# Designing a nanobody against the helix-and-loop face of a phage tail terminator

The target is a tail terminator protein from an unclassified member of the Caudoviricetes, the tailed phages; the sequence shown may be only one domain of it. The binder is a nanobody, numbered sequentially along the chain shown rather than by an antibody scheme.

Target sequence: MAPRLKLQELLETILGSSEVYFQPGAQVTMDYPAIVYNVDGLDTEWADNLAYKQDVEYQVVVIHRDPDNEVWREVGRLPKSSLQRTQVVGNLNHYYFNISF

Starting binder sequence: QVQLVESGGGSVQAGGSLRLSCAASGQTSRIIYMGWFRQAPGKEREGVAALFTFLEITYYADSVKGRFTVSLDNAKNTVYLQMNSLKPEDTALYYCAAAIRVIEDQLEVSDYDYWGQGTQVTVSA

In silico complex, binder last:
């Protein structure tokens, strides 16, 4: 299974629904809570002048009406996950993570 | 629901090796961590090794580091515990466990949701 599809499955498991969107277009209608994630970088490790290992850096945004939700805490406990910032837009809390996967 | 069945236990002399297996069935796509735990007579159950299934990141108790290796075969939904250089103090009932949530301590008994019945490992001097 491709690494991004493993991450998709993991985020759906944490969220408890299929409202997990990879790089959605502006016209996508979402139900909340939701997770939106985008590629934000590529980390390449080299051995013997060849690409040895590549991790993709993702921005992962948890979007939730309830400020006391457990979803953002679970995402924060993932290996190689780091909370970067939070923001409130309308009645929705946004939790921005960097996740290397 | 997740079902876990351990196998591979037995008796071995100190210095020997055993490989334990834990076959998972049911809603296995929900499993985030698999762990091995053990309980010696008169003692509390303790964490031995664990694995984050999505990247195969591993965790070990200090007492088994360098001797035990946990691994996953995704095709068979089976986690293994390779136990080398066994000591009499490794004698215990070994349990497989699964967590369906992201947990704080990968070797903490109370963080795991599903458990197997256990398989006995006996190491003689």
């Amino acid at each position: 299974m491709a690494p991004r599809l493993k991450l998709q499955e993991l985020l759906e498991t944490i969220l408890g629904s299929s409202e997990v969107y990879f790089q959605p277009g502006a016209q996508v209608t979402m139900d909340y809570p939701a997770i939106v994630y985008n590629v934000d970088g590529l980390d390449t490790e080299w051995a013997d002048n060849l690409a040895y290992k590549q991790d993709v850096e993702y921005q992962v945004v948890v979007i939730h009406r309830d400020p006391d939700n457990e979803v953002w805490r679970e995402v924060g406990r993932l290996p190689k996950s780091s909370l970067q910032r939070t923001q409130v837009v309308g009645n929705l809390n946004h939790y921005y993570f960097n996740i290397s996967f | 629901q997740v079902q876990l069945v351990e196998s591979g236990g037995g008796s071995v002399q100190a210095g020997g090796s055993l490989r334990l297996s834990c076959a998972a069935s049911g809603q296995t796509s929900r499993i985030i961590y698999m762990g091995w735990f053990r309980q010696a007579p008169g003692k509390e159950r303790e964490g031995v090794a664990a694995l984050f299934t999505f990247l195969e990141i591993t965790y070990y108790a200090d007492s088994v580091k360098g001797r035990f290796t946990v691994s996953l075969d995704n095709a068979k939904n089976t986690v293994y515990l390779q136990m080398n250089s066994l000591k009499p103090e490794d004698t215990a009932l070994y349990y497989c466990a699964a967590a369906i949530r992201v947990i704080e301590d990968q070797l903490e008994v109370s963080d795991y949701d599903y458990w197997g019945q256990g398989t006995q490992v006996t190491v003689s001097a």

The site poses a mixed chemical problem. Target residues L10, I14, L78, P79 and F101 offer oily surface, but charged K6, E9, E70, E74, R77 and K80 sit among them. A binder has to cover the greasy parts without leaving the charges poorly matched.

The starting nanobody approaches with all three CDRs. In CDR1, I32 rests against target L10 and T13. In CDR2, F52 covers L78 and P79, F54 reaches K6, E9, L10 and F101, L55 meets F101, and I57 meets P79. In CDR3, V102 contacts I14, E74, R77 and L78, and its backbone hydrogen-bonds to E74 and R77; E104 lies against R77.

Every structure here, and every gain, loss or tie, is a computed estimate, not a laboratory measurement.

## Step 1: Y33->W/F54->L

Binder Y33, in CDR1, makes only slight contact with target R77 and P79. F54, in CDR2, has a much broader footprint on K6, E9, L10 and F101. This step replaces both, with tryptophan and leucine.

The double mutant ranks far lower than the starting design, which stays the best design so far. The model gives no reliable placement for the new side chains. Leucine lacks the aromatic ring of phenylalanine, which may matter at 54, but the pair cannot show which mutation does the harm.

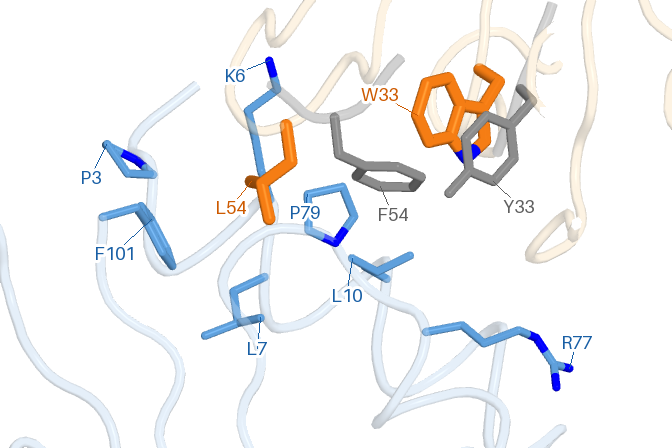
Y33->W/F54->L, with the old side chains in gray, the new ones in orange and target residues including L10, R77, P79 and F101 in blue. Here and below, any dashes link polar atoms that lie close in one sampled model; the discussion ignores those that don't recur across predictions.

## Step 2: R30->N

R30 sits in CDR1 and grazes target T13. The mutation exchanges its long, positively charged side chain for a short, neutral, polar one.

The variant ranks about level with the best design so far, which is kept unchanged. N30 still only grazes T13. The likely reading is that a contact this light leaves little to lose, so the charge at 30 seems to matter little.

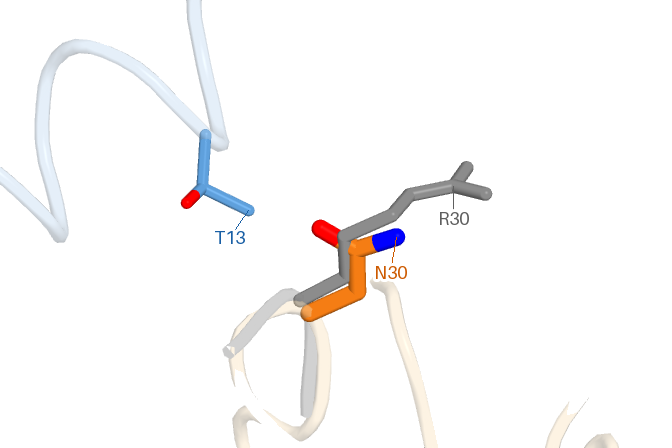
R30->N beside target residue T13.

## Step 3: F52->V

F52, in CDR2, lies over target L78 and P79. Valine keeps the position oily but is much smaller and has no ring.

The modelled interface deteriorates badly, and the best design so far is still the starting one. No dependable pose emerges for V52, so its contacts cannot be read. A plausible cause is the lost bulk: valine may be too small to cover what phenylalanine covers.

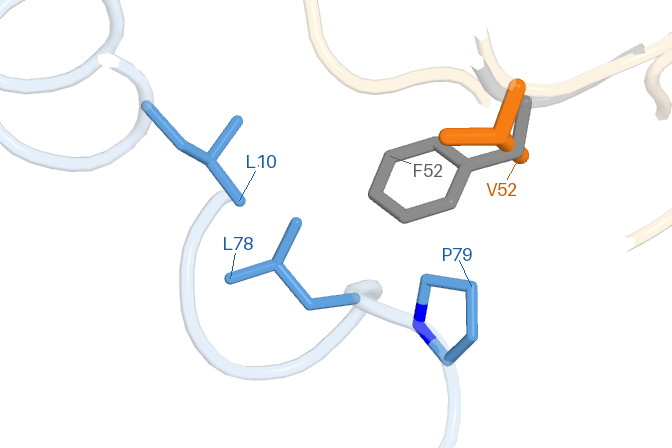
F52->V, with the variant laid onto the earlier design's pose, near target residues L10, L78 and P79.

## Step 4: F52->W/F54->K

Two CDR2 residues change together here. F52, on target L78 and P79, becomes the larger aromatic tryptophan; F54, on K6, E9, L10 and F101, becomes a flexible, positively charged lysine.

This pair is predicted to weaken binding by a large margin, so neither mutation is carried forward. The model does not settle on a trustworthy arrangement. Lysine at 54 would bring positive charge towards K6 and give up the ring, a possible cost, though E9 is also nearby. Whether tryptophan at 52 is tolerable remains open.

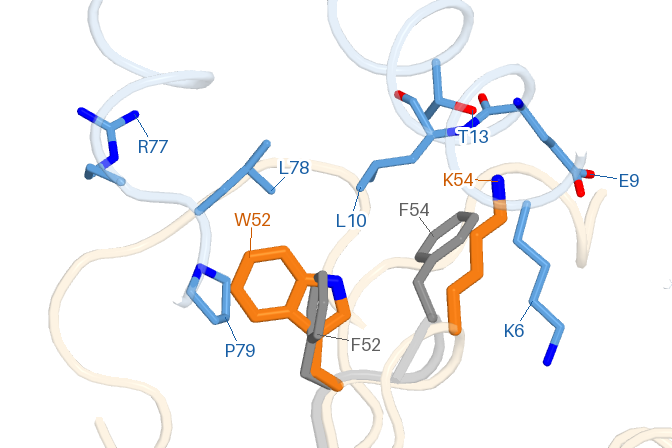
F52->W/F54->K, with the variant laid onto the earlier design's pose, near target residues K6, E9, L10, L78 and P79.

## Step 5: F52->S/F54->Q

The same two positions change again, this time to polar, uncharged residues. Serine replaces F52 at target L78 and P79, and glutamine replaces F54 at K6, E9, L10 and F101.

The variant ranks far lower, and the best design so far is unchanged. Neither new residue has a credible modelled position. Both mutations remove an aromatic ring from a partly oily surface, which probably hurts, but their separate shares are unknown.

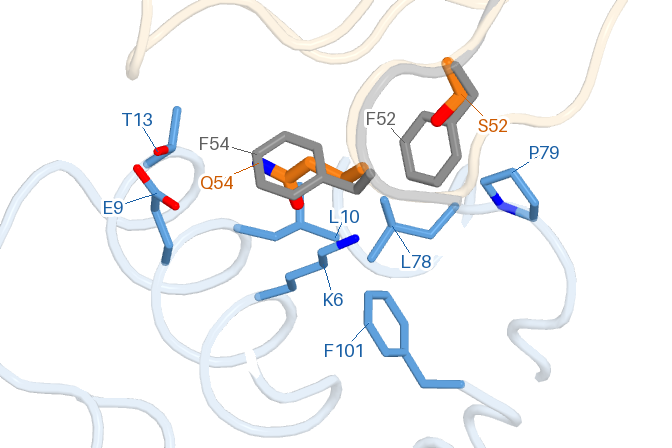
F52->S/F54->Q, with the variant laid onto the earlier design's pose, near target residues K6, E9, L10, L78, P79 and F101.

## Step 6: F52->I

F52 again faces target L78 and P79. Isoleucine is bulkier than valine and fully hydrophobic, but it is not aromatic.

Again the predicted binding weakens greatly, and F52 stays. The model offers no secure placement for I52. With valine also failing alone at this position, oiliness by itself seems not to be enough; the size or flatness of the phenylalanine ring may be what counts.

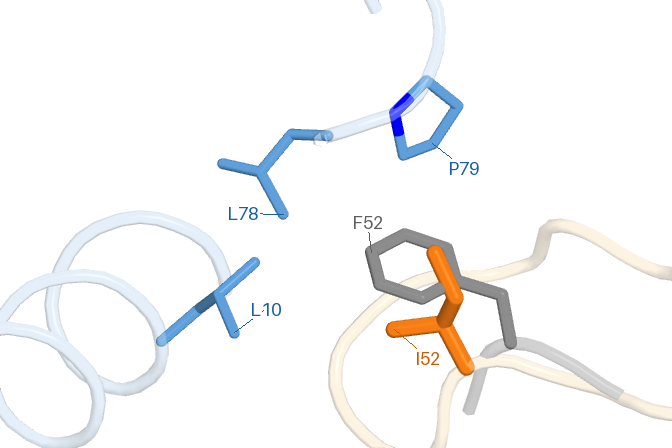
F52->I near target residues L10, L78 and P79.

## Step 7: F52->D

Here the phenylalanine over target L78 and P79 gives way to aspartate, which is small and negatively charged.

The modelled interface deteriorates severely, leaving the best design so far as it was. D52 has no pose that can be trusted. A charged group is a poor substitute for an oily ring against leucine and proline, and that mismatch is the likely problem.

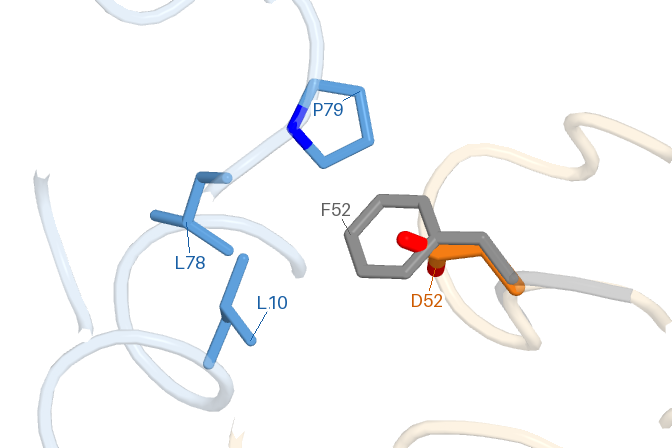
F52->D, with the variant laid onto the earlier design's pose, near target residues L10, L78 and P79.

## Step 8: F54->D

F54 touches target K6, E9, L10 and F101. Aspartate puts a short, negative side chain in its place, with no other change to the binder.

The variant ranks far lower and is not kept. Its placement is too uncertain to list contacts. Aspartate could in principle attract K6, but it would also repel E9 and cannot replace the ring's oily surface, so the exchange looks unfavorable.

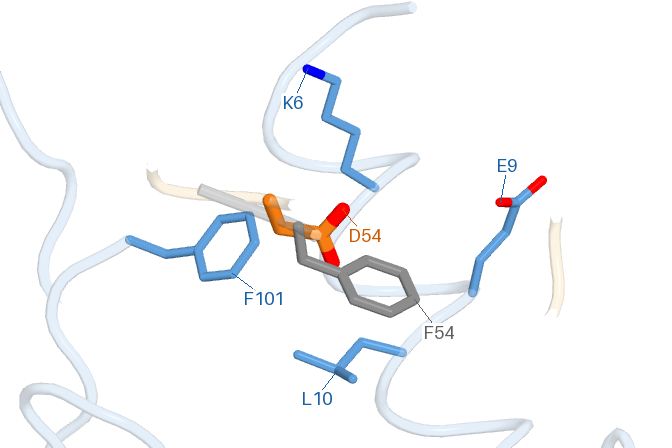
F54->D near target residues K6, E9, L10 and F101.

## Step 9: Y33->R/F54->M

Y33 makes its slight contact with target R77 and P79, while F54 covers K6, E9, L10 and F101. The mutations put a positive arginine at 33 and a flexible, hydrophobic methionine at 54.

This pair, too, is predicted to weaken binding severely, so both original residues remain. No convincing pose is available. Arginine at 33 may repel R77, and methionine lacks a ring; the result cannot separate the two.

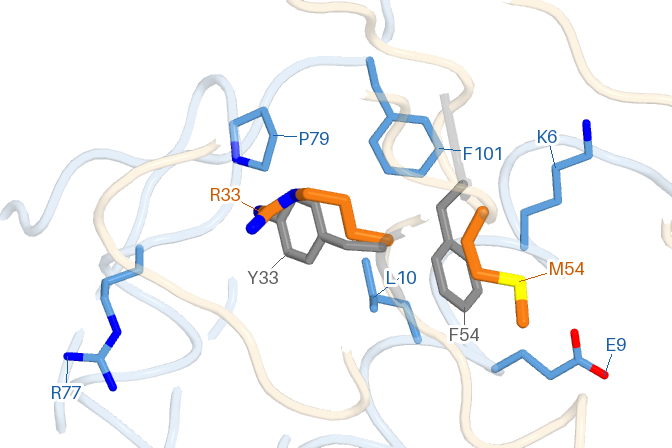
Y33->R/F54->M near target residues K6, E9, L10, R77, P79 and F101.

## Step 10: F54->Y/E104->Y

F54 begins this step on target K6, E9, L10 and F101, and E104, in CDR3, lies against R77. Both become tyrosine, which is aromatic and carries a polar hydroxyl.

The double mutant ranks higher and becomes the best design so far, with both mutations carried forward. Y54 keeps all four of its predecessor's contacts, Y104 stays against R77, and the unchanged F52 now also reaches L10. Tyrosine may suit this mixed surface because it joins a ring to a polar group, but the credit cannot be divided between the two positions.

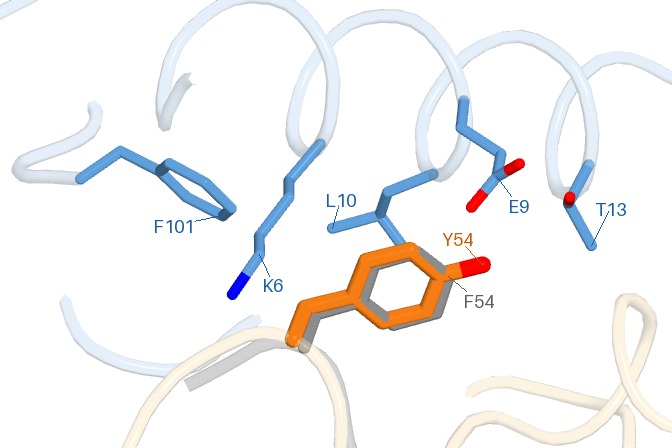
F54->Y near target residues K6, E9, L10, T13 and F101.

## Step 11: I57->P

I57, late in CDR2, rests on target P79. Proline is also nonpolar, but its ring ties the side chain back to the backbone and makes it rigid.

The variant ranks lower, a plain loss, and I57 is retained. P57 still contacts P79, so the contacts do not explain the result. Proline's limits on the backbone may disturb the loop.

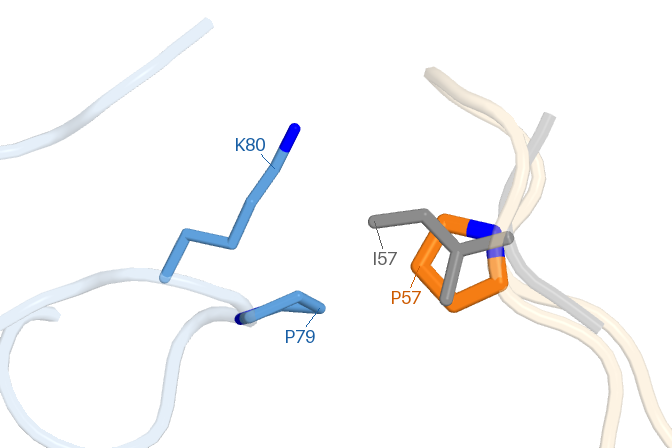
I57->P near target residues P79 and K80.

## Step 12: R101->N/V102->Y

Both mutations are in CDR3. R101 lightly touches target E74. V102 contacts I14, E74, R77 and L78, while its backbone hydrogen-bonds to E74 and R77. They become asparagine and tyrosine.

The modelled interface deteriorates drastically, and the step 10 design remains the best design so far. The new loop has no reliable pose. Tyrosine is much larger than valine and may not fit where V102 sits, but losing R101's positive charge near E74 could contribute as well.

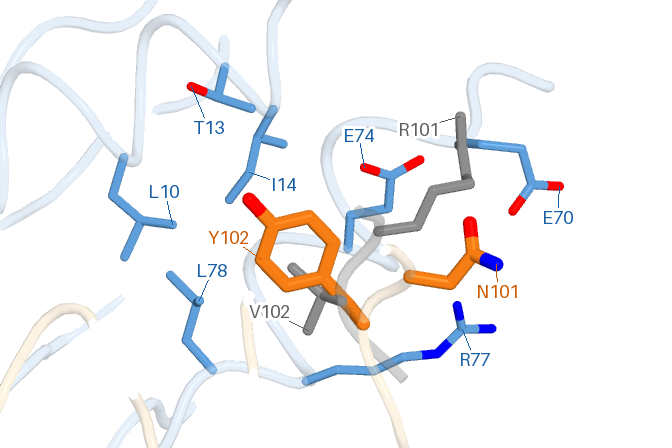
R101->N/V102->Y near target residues I14, E70, E74, R77 and L78.

## Step 13: Y59->I/V102->Y

Y59, in CDR2, lightly touches target P79; V102 has the same contacts and backbone hydrogen bonds as before. Isoleucine replaces the first and tyrosine the second.

Predicted binding is again much weaker, and both mutations are dropped. Neither new side chain can be placed with confidence. Tyrosine at 102 is common to this failure and the previous one, which fits a size problem there, yet it has not been tested alone.

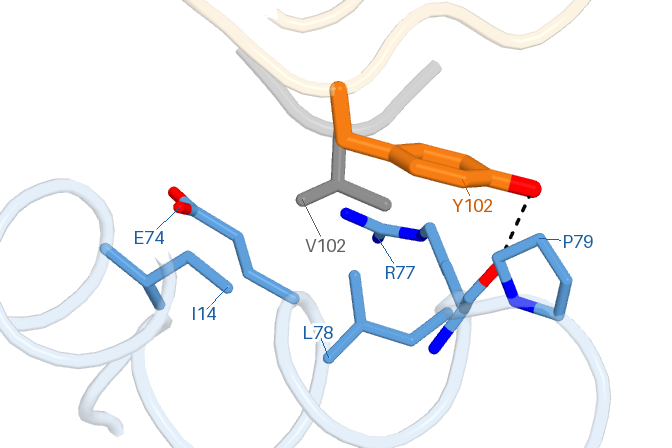
V102->Y near target residues I14, E74, R77, L78 and P79.

## Step 14: I32->L

I32, in CDR1, rests against target L10 and T13. Leucine has the same number of atoms and similar oiliness, but branches at a different point.

The variant ranks lower, and isoleucine stays. L32 meets the same two residues only faintly. Its different shape probably fills the space against L10 and T13 less well.

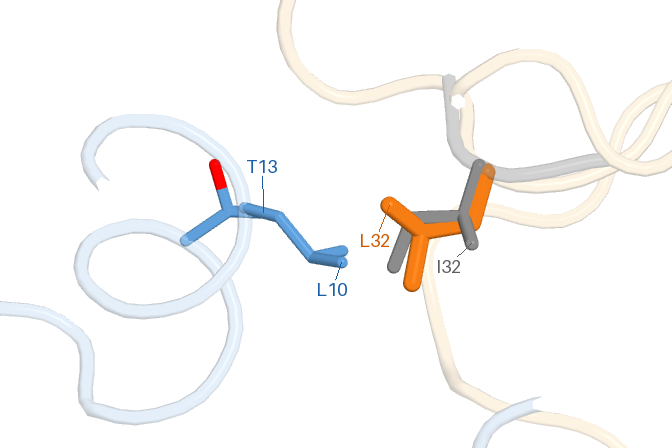
I32->L near target residues L10 and T13.

## Step 15: F52->D/L55->Q

In the best design so far, F52 covers target L10, L78 and P79, and L55 touches F101. Here aspartate replaces F52, and glutamine, polar but uncharged, replaces L55.

The pair ranks far lower, so neither mutation is kept. No pose is dependable enough to describe. The outcome matches the earlier failure of aspartate alone at 52, where charge meets an oily patch, but this step does not isolate glutamine's effect.

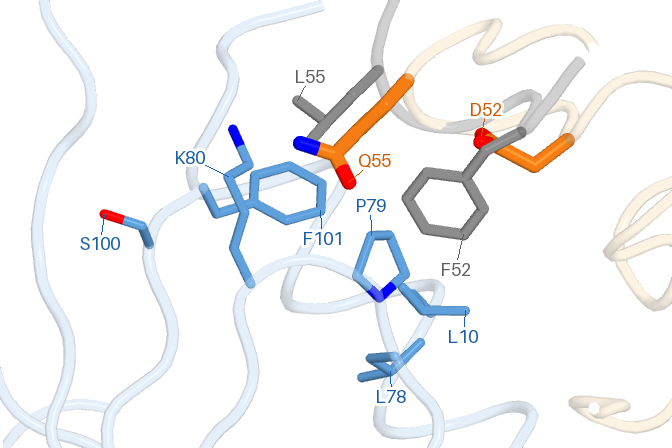
F52->D/L55->Q near target residues L10, L78, P79, K80, S100 and F101.

## Step 16: L55->Q

L55 touches target F101 from CDR2. The only mutation is to glutamine, which swaps an oily side chain for a polar one of similar length.

The modelled interface improves, and L55->Q joins the best design so far. Q55 still contacts F101, so the listed contacts do not account for the gain. Glutamine's polarity may suit surroundings that are not wholly oily.

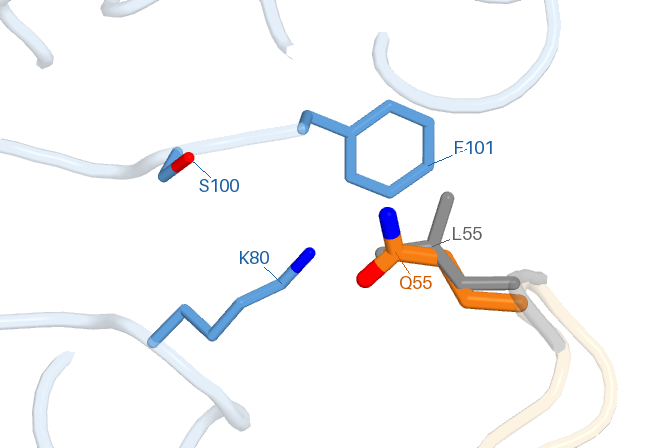
L55->Q near target residues K80, S100 and F101.

## Step 17: I103->P

I103, in CDR3, makes slight contact with target R77. Proline takes its place, exchanging a flexible side chain for a rigid ring joined to the backbone.

This mutation is predicted to strengthen binding and is carried forward. P103 touches R77 just as lightly, so contacts again offer no explanation. Proline may help by restricting the loop's freedom.

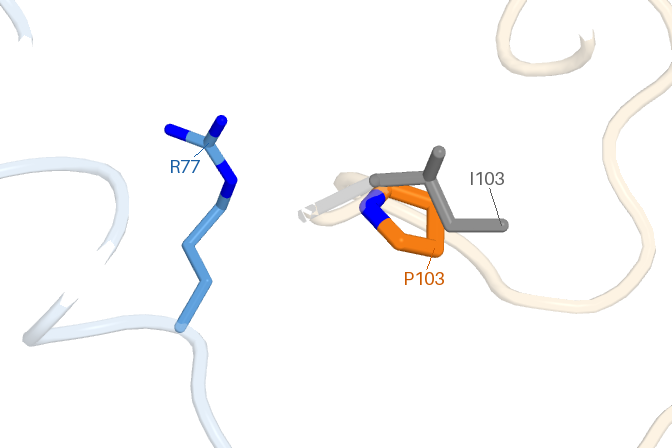
I103->P near target residue R77.

## Step 18: F52->Q/Y54->V

F52 covers target L10, L78 and P79, and Y54 covers K6, E9, L10 and F101. Glutamine and valine replace them, removing both rings.

The variant ranks far lower and is rejected. Q52 retains only a faint touch on L10; V54 keeps K6 and L10 but loses E9 and F101; V102, though unchanged, loses L78. The smaller reach of the ring-free side chains is the likely cause, shared in unknown proportion.

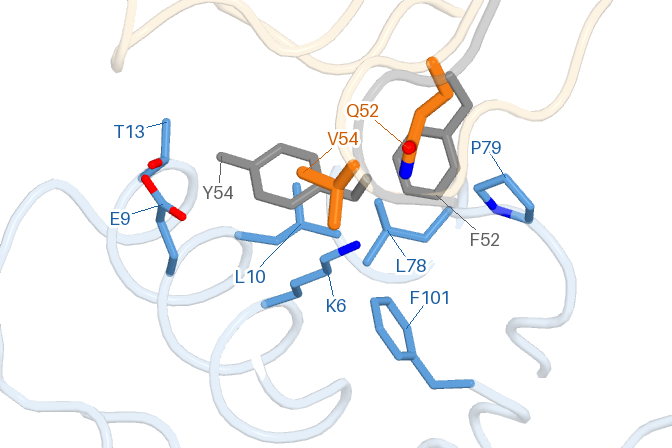
F52->Q/Y54->V near target residues K6, E9, L10, L78, P79 and F101.

## The best design overall

The best design is the one from step 17, carrying F54->Y, E104->Y, L55->Q and I103->P. It ranks far higher than the starting nanobody, and its modelled interface is confident. Y104 now hydrogen-bonds to target R77 as well as lying against it, and R101 makes a fuller contact with E74.

Final binder sequence: QVQLVESGGGSVQAGGSLRLSCAASGQTSRIIYMGWFRQAPGKEREGVAALFTYQEITYYADSVKGRFTVSLDNAKNTVYLQMNSLKPEDTALYYCAAAIRVPYDQLEVSDYDYWGQGTQVTVSA

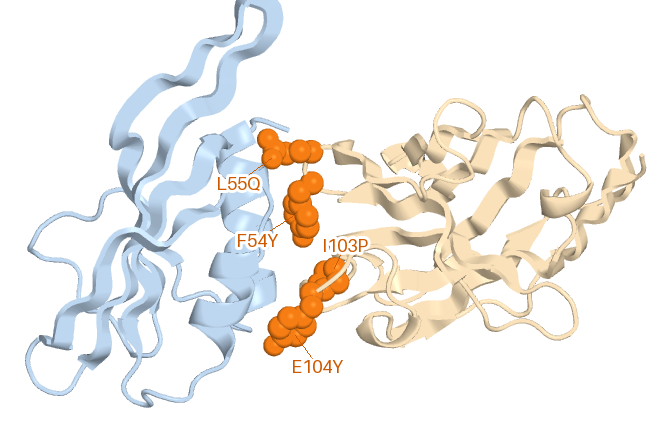
The whole final complex, with the target in pale blue, the binder in pale orange and the side chains that differ from the start as orange spheres.

## What this target wants from a binder

The predictions favor an aromatic pair in CDR2. At 52, keep phenylalanine over target L10, L78 and P79: valine, isoleucine and aspartate each fail alone, while tryptophan was tried only beside a lysine at 54. At 54, favor an aromatic residue that spans K6, E9, L10 and F101. Tyrosine appears in the winning pair, and aspartate fails alone; the other ringless replacements failed in company, so their evidence is weaker.

Around that pair, the predictions favor isoleucine at 32 against L10 and T13, isoleucine at 57 against P79, and polar glutamine at 55 beside F101. In CDR3, keep compact valine at 102, whose backbone bonds to E74 and R77, and treat tyrosine there with caution. Tyrosine at 104 suits R77 in the final model, though its gain arrived together with Y54. Proline is favored at 103 but not at 57, so rigidity helps only in the right place.

Position 30 appears free to vary, at least to asparagine. Positions 33, 59 and 101 remain unresolved, because each changed only alongside a more heavily engaged residue. Above all, avoid giving up the rings at 52 and 54 or placing a negative charge there.